The target is the YfcL protein from Alteromonadaceae, or possibly one domain of it: MMMNFEQYCAAIEAAFDATVEQGSDDELFMAGYLHGHFSLVVARCELDASLTITALQSAMQESLQQAFEKGELDGDDQQQVQRFWLGLQPA

The starting binder is a nanobody (VHH) of 125 residues: QVQLVESGGGSVQAGGSLRLSCAASGSTSGIKLMGWFRQAPGKEREGVAALFVVGGFAYYANSVKGRFTVSLDNAKNTVYLQMNSLKPEDTALYYCAAIDRYPRRLLRPKNYDYWGQGTQVTVSA

Predicted structure:
């Protein structure tokens, strides 16, 4: 089933909510970190009128890569955050 | 280089509410997480709640979920702890804390570098 931008973002927010309800300490850390990036990226997509799933996904990768290059997270945490982000997205 | 000042503590009967405030000043632009901690007499300091400054995602100790809410006013550099349905077990000295990096464990006191002086909360039966 094809989702539009709004439906895709809503599904991701629901996945964040599920993590708040059920997540381990590791998952809560990753969710909190990713939610900050996600919130800013969605706002940017809206300002640019780039309301596509591809634009969201590309902007998220750019946002995380810039943060990783600044050394916000160590290499193991970077990998776990990347995997967690993939899992938050609808199939 | 970051100063934290708590306020809002006091005495209340069980079932009551209090709102704590923590004003941050100094070099605050790098702060990534802010948290609330508490220490009862004869016990170790324990985490109560933490908040990601970017995005506002909040995490709570199980003992306070559903009763406490942490929030941030970015314009005032102030974090709040709204404490509802207070119990005598909540009696403690409450501390605000902050850190300029992302610790793996959000509610461990040793992960936080900046601390306030504490504000006393006393809940009578």
């Amino acid at each position: 089933m094809m989702m539009n931008f709004e439906q895709y973002c809503a599904a991701i927010e629901a996945a964040f909510d599920a993590t708040v309800e059920q997540g381990s300490d590791d998952e809560l850390f990753m969710a909190g970190y990713l939610h900050g990036h996600f919130s800013l990226v969605v706002a940017r997509c809206e300002l640019d009128a780039s309301l596509t799933i591809t634009a969201l996904q590309s902007a998220m990768q750019e946002s995380l890569q810039q943060a990783f290059e600044k050394g916000e997270l160590d290499g193991d945490d970077q990998q776990q955050v990347q995997r967690f982000w993939l899992g938050l997205q609808p199939a | 280089q970051v100063q934290l000042v708590e306020s809002g503590g006091g005495s209340v009967q069980a079932g009551g509410s209090l709102r704590l405030s923590c004003a941050a000043s100094g070099s605050t632009s790098g702060i990534k997480l802010m948290g609330w901690f508490r220490q009862a007499p004869g016990k170790e300091r324990e985490g109560v709640a933490a908040l990601f400054v970017v995005g506002g995602f909040a995490y709570y100790a199980n003992s306070v979920k559903g009763r406490f809410t942490v929030s941030l006013d970015n314009a005032k550099n102030t974090v709040y702890l709204q404490m509802n349905s207070l119990k005598p077990e909540d009696t403690a000295l409450y501390y605000c804390a902050a850190i300029d990096r992302y610790p793996r464990r959000l509610l461990r006191p040793k992960n936080y570098d900046y601390w306030g002086q504490g504000t006393q909360v006393t809940v009578s039966a």

Residues are numbered sequentially along each chain, not by an antibody scheme. The site is mostly helical. Target G32 and G36, which lack side chains, lie among the larger V20, L28, F29, Y33, H35 and L40, while D25, D26 and D77 supply negative charge.

The binder meets this surface with CDR2 residues F52, V54, F57 and Y59, and CDR3 residues Y102, R104, R105 and L106. Each step makes one change to the template, meaning the best design so far, and is compared with it. Nothing is measured in the laboratory: the structures are predicted, and each effect is judged by how a model scores the interface.

## Step 1: F52Y

Binder F52, in CDR2, rests against target F29, G32 and Y33, and F52Y adds a hydroxyl to its ring. Predicted binding is reduced, so the starting design remains the template. The tyrosine donates a hydrogen bond to the backbone of F29 and stays on G32, but binder Y102 and L106 both lose contact with F29. The new bond probably does not repay the disturbed packing.

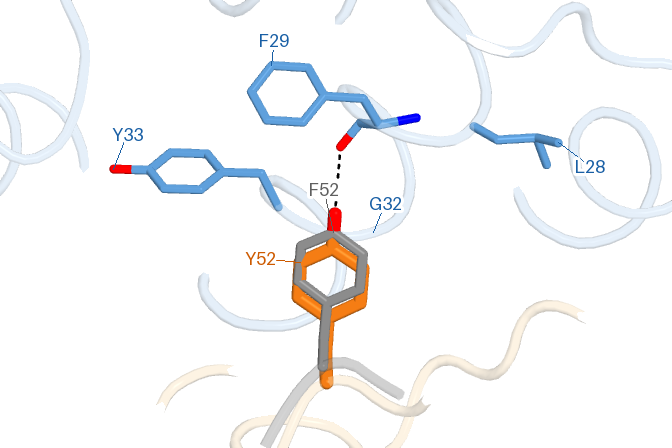
F52Y beside target L28, F29, G32 and Y33, with the old side chain in gray, the new one in orange and target residues in blue. These views use one predicted model apiece and draw its polar contacts as dashes; the discussion ignores those that don't recur across predictions.

## Step 2: P109W

P109W puts a large aromatic residue in place of a CDR3 proline that has no steady contact with the target. The variant comes out ahead in the prediction and becomes the template. W109 makes no lasting contact either, so the interface does not explain the gain. An effect on the shape of the loop is one possibility.

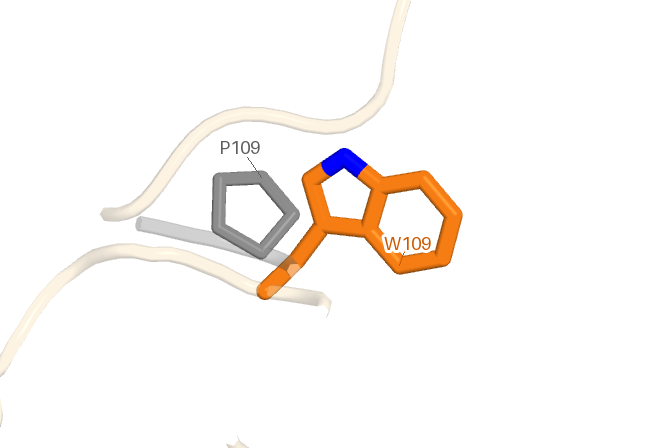
P109W, with no target residue near enough to be drawn.

## Step 3: F52Y

F52Y is now made alongside W109, in a template where F52 lies against target G32 and Y33. The result is far inferior by the score and is dropped. Y52 keeps both contacts and bonds to the F29 backbone, so the contacts offer no clear cause. Burying a hydroxyl here may cost more than the bond returns.

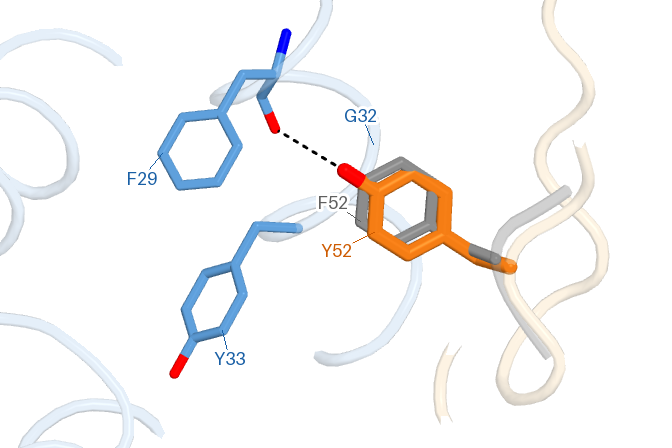
F52Y with target F29, G32 and Y33.

## Step 4: L106Y

Binder L106, in CDR3, leans on the ring of target F29. L106Y exchanges it for a longer, more rigid side chain with a polar tip. The change is predicted to destabilize the complex severely and is not kept. The model cannot place this variant with confidence, leaving no new contacts to read. Tyrosine may be too bulky for the space beside F29.

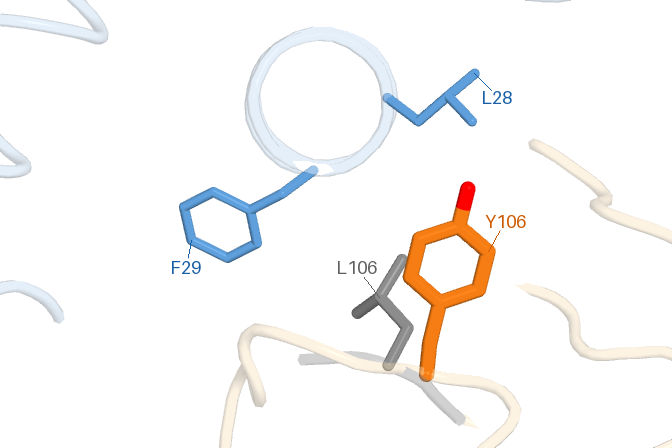
L106Y with target L28 and F29.

## Step 5: V54I

In CDR2, binder V54 covers target G36 and L40, and V54I lengthens it by one carbon. Predicted binding is improved, and I54 joins W109 in the template. The isoleucine touches the same residues. It plausibly fills more of the hollow over the glycine and meets the leucine more fully, burying additional nonpolar surface.

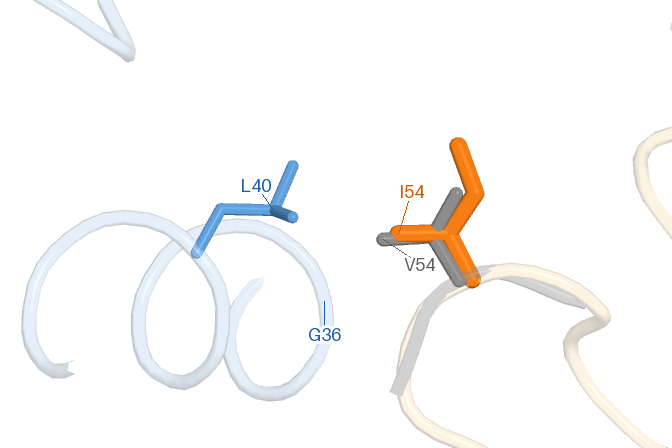
V54I with target G36 and L40.

## Step 6: L106Y

With I54 in place, L106Y again replaces the binder leucine that contacts target F29. The variant falls far behind in the prediction, and the leucine stays. No reliable binding geometry emerges, which suggests that the gain in CDR2 does not make up for a poor fit in CDR3.

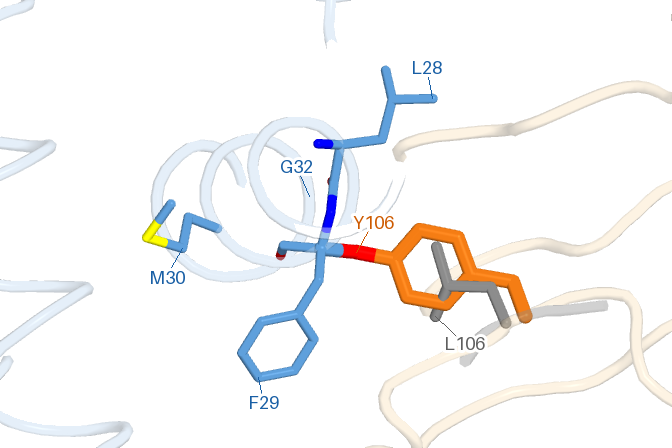
L106Y with target L28, F29, M30 and G32.

## Step 7: F52Y

F52Y is applied to the template carrying I54 and W109, where F52 still sits on target G32 and Y33. Predicted binding is sharply reduced, and the change is discarded. Y52 holds those contacts and bonds to the F29 backbone, while binder Y102 parts from F29. As in step 1, accommodating the hydroxyl may unsettle the neighbouring CDR3 residues.

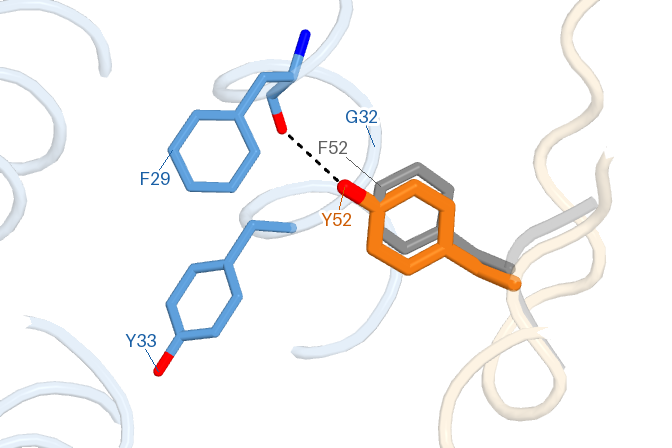
F52Y among target F29, G32 and Y33.

## Step 8: I54S

I54S substitutes a small polar residue for the binder isoleucine lying over target G36 and L40. By the score this variant is much inferior, so I54 is retained. Serine only grazes the two target residues. Together with step 5, this suggests that the position rewards nonpolar bulk, with isoleucine ahead of valine and serine too short to fill the space.

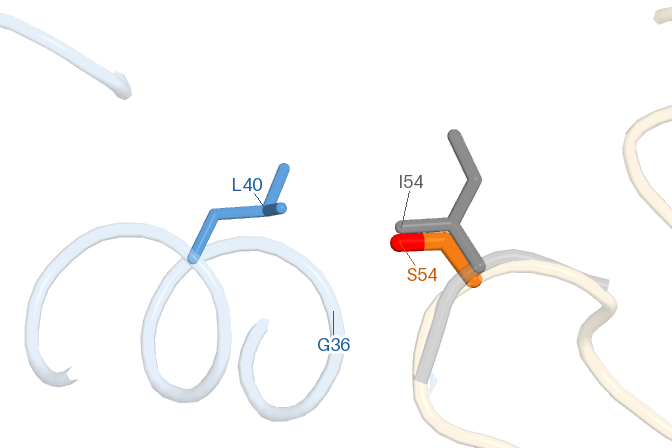
I54S with target G36 and L40.

## Step 9: F57L

Binder F57, in CDR2, spreads across target V20, L28, A31, G32 and H35. F57L keeps the position hydrophobic but removes the ring. This is predicted to destabilize the complex greatly, and the template stands.

L57 reaches V20, A31 and H35 but not L28 or G32, and binder Y59 loses its hydrogen bond to target D25. Binder R105 gains a salt bridge to D25 and L106 now touches L28, apparently without compensating. A flat ring probably covers this broad patch better than a branched chain can.

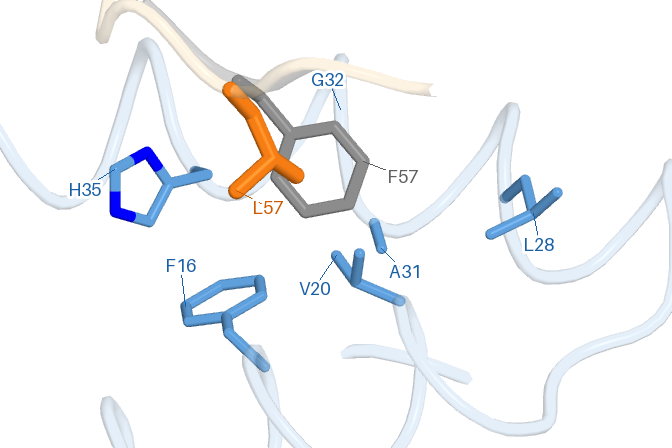
F57L with target F16, V20, L28, A31, G32 and H35.

## Step 10: G55R

Binder G55, in CDR2, only brushes target H35, G36 and S39. G55R introduces a long, positively charged side chain there. The variant comes out far behind in the prediction and is set aside. Its placement on the target is uncertain, so any explanation is tentative. Arginine may crowd the helix, or the loop may need a backbone conformation that glycine adopts more easily.

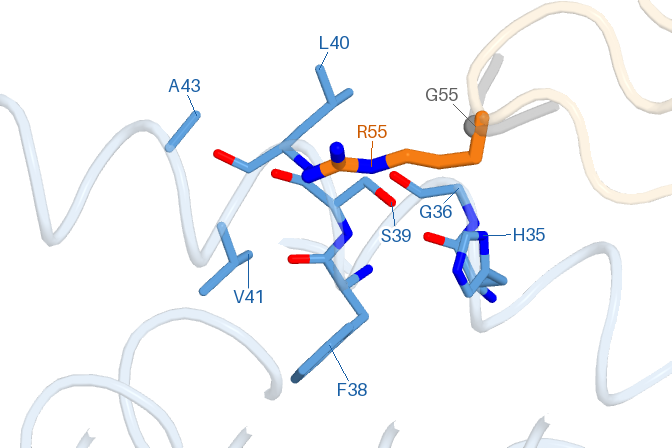
G55R laid onto the earlier design's pose, near target residues including H35, G36, S39 and L40.

## Step 11: Y102L

In CDR3, binder Y102 lies against target F29, Y33 and E72. Y102L trades its aromatic ring for a shorter aliphatic group. Predicted binding is greatly reduced, and Y102 remains in the template. The leucine keeps only the contact with Y33. Hydrophobicity alone seems insufficient, probably because it takes the reach of a ring to span both target aromatics and the loop at E72.

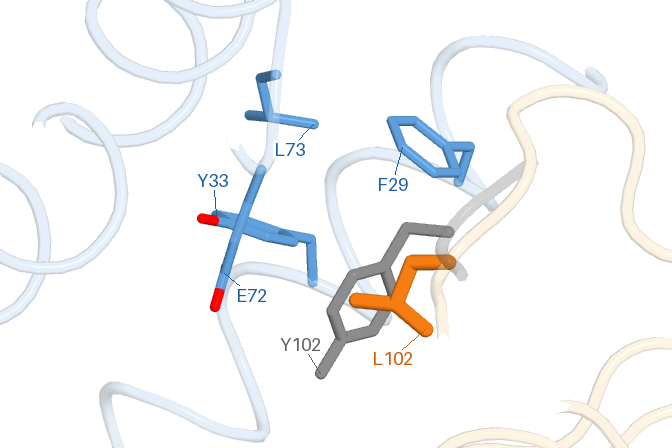
Y102L with target F29, Y33, E72 and L73.

## Step 12: P103G

The next CDR3 residue, P103, makes only marginal contact with target F29. P103G swaps the most constrained backbone for the most flexible. The outcome is far inferior by the score, and the proline is kept. Glycine is just as marginal a partner for F29, but binder L106 loses its contact with that residue. The proline likely acts by holding the loop in a shape that presents its neighbours to the target.

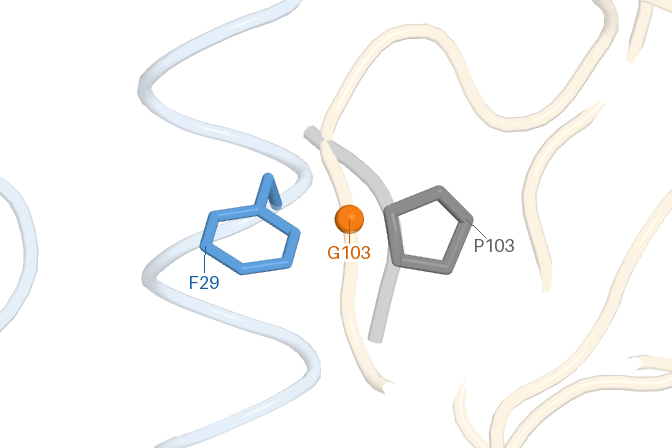
P103G with target F29.

## Step 13: I99T

Binder I99, early in CDR3, has no persistent contact with the target. I99T makes it smaller and more polar while preserving its branched shape. The change is predicted to stabilize the complex, and T99 enters the template with I54 and W109. Threonine also stays clear of the target, so the contacts leave this gain unexplained.

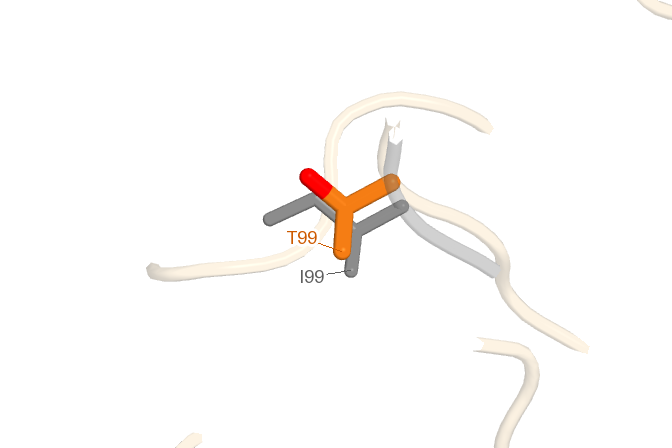
I99T, with no target residue within drawing range.

## Step 14: L106Y

L106Y is made in the template containing T99, where L106 continues to rest on target F29. Predicted binding is again heavily reduced, and the change is rejected. The model finds no dependable arrangement of the two chains. The same result in three backgrounds points to a local problem with tyrosine, whether its size or its polarity.

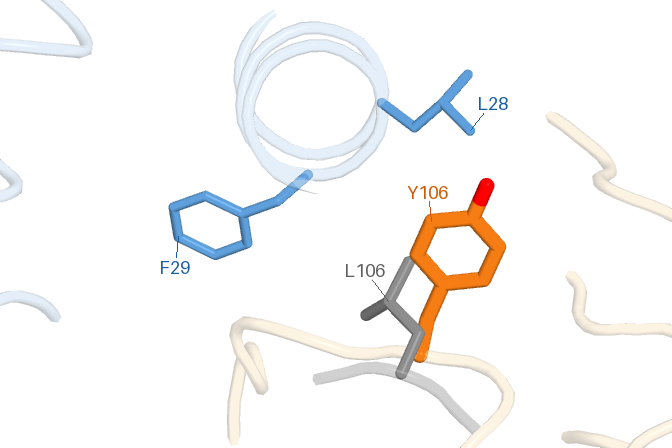
L106Y next to target L28 and F29.

## Step 15: F52Y

On the same template, F52Y adds the hydroxyl to the ring that covers target G32 and Y33. The variant finishes far behind in the prediction and is not carried forward. Y52 retains these contacts and its bond to the F29 backbone, but binder L106 comes away from F29. The bond has appeared in every background without a net benefit, suggesting that the plain ring fits better.

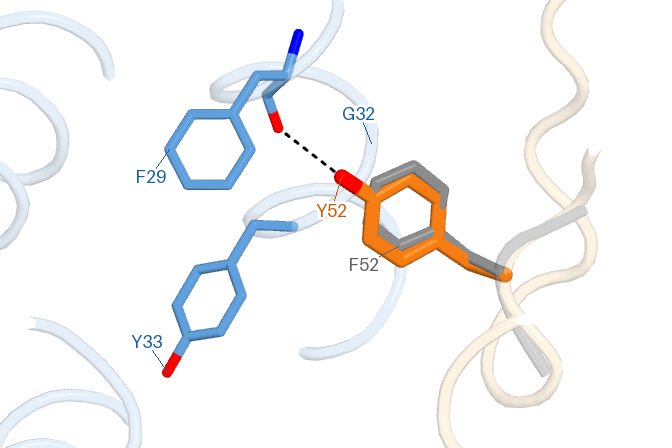
F52Y near target F29, G32 and Y33.

## Step 16: F52V

F52V shrinks the binder side chain on target G32 and Y33 to a small branched one. It is predicted to destabilize the complex strongly, so F52 stays. Valine touches only G32. Binder Y102 gains hydrogen bonds to the backbone of F29 and Y33 but leaves E72, while binder F57 loses L28 and L106 loses F29. These scattered shifts suggest that the ring supports packing in both loops.

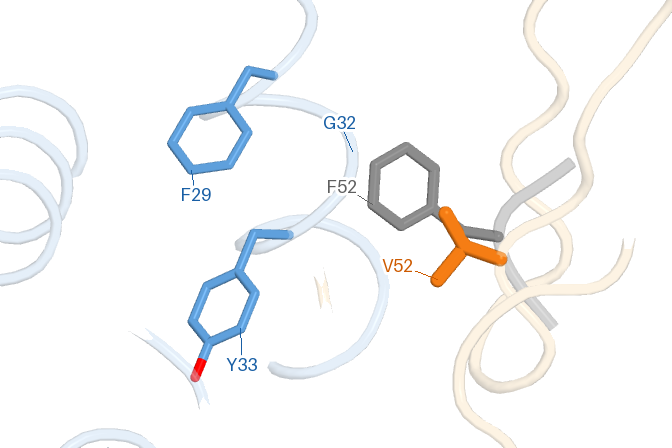
F52V with target F29, G32 and Y33.

## Step 17: Y102D

Y102D places a short, negatively charged residue where binder Y102 meets target F29, Y33 and E72. It proves far inferior by the score, and the template is unchanged. The predicted complex is too uncertain for its contacts to be interpreted. Like leucine, aspartate lacks the ring, and its charge may also be unwelcome beside aromatic residues and the acidic E72.

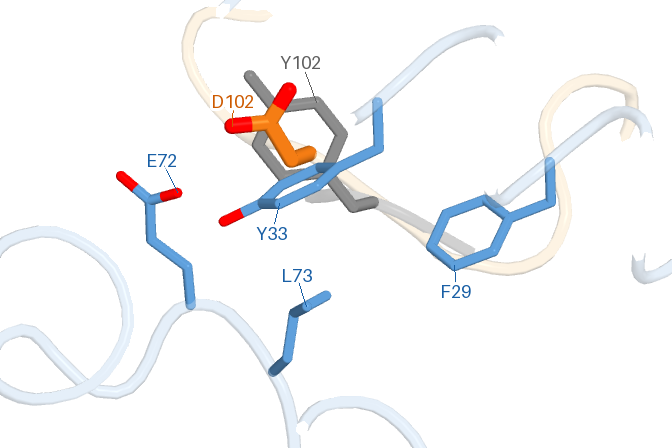
Y102D with target F29, Y33, E72 and L73.

## The resulting design and its target

The best design carries V54I + I99T + P109W. It comes out far ahead of the start in the prediction, and its interface is modelled with confidence.

Its sequence is: QVQLVESGGGSVQAGGSLRLSCAASGSTSGIKLMGWFRQAPGKEREGVAALFVIGGFAYYANSVKGRFTVSLDNAKNTVYLQMNSLKPEDTALYYCAATDRYPRRLLRWKNYDYWGQGTQVTVSA

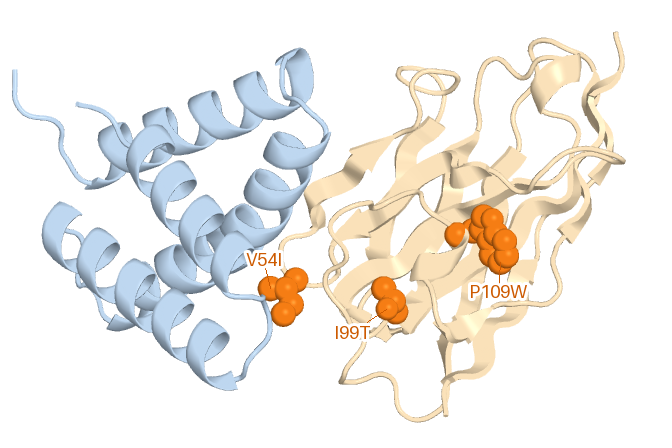
The final complex, with the target in pale blue, the binder in pale orange and the side chains that differ from the start as orange spheres.

The predictions favor close nonpolar packing along the target surface from L28 to L40. In CDR2, this means phenylalanine at 52 over target G32 and Y33, phenylalanine at 57 across V20, L28, A31, G32 and H35, and isoleucine at 54 on G36 and L40. In CDR3, they favor tyrosine at 102 against F29, Y33 and E72, and leucine at 106 on F29.

Polar contacts complete the modelled interface. Binder R104 and R105 form salt bridges with target D26, and R104 also pairs with D77, hydrogen bonds to Q80 and rests on F29. Binder Y59 bonds to D25 and touches L28. These positions are never varied, so their importance is inferred from the structure alone.

Residues with little or no target contact matter too: the predictions prefer G55, T99, P103 and W109 to the alternatives tried, possibly through loop shape. They argue against removing the rings at 52, 57 or 102, putting a small polar residue at 54, adding arginine at 55, loosening the backbone at 103, or placing tyrosine at 52 or 106. At this site, they favor preserving the fit around target F29 and G32 over gaining a hydrogen bond.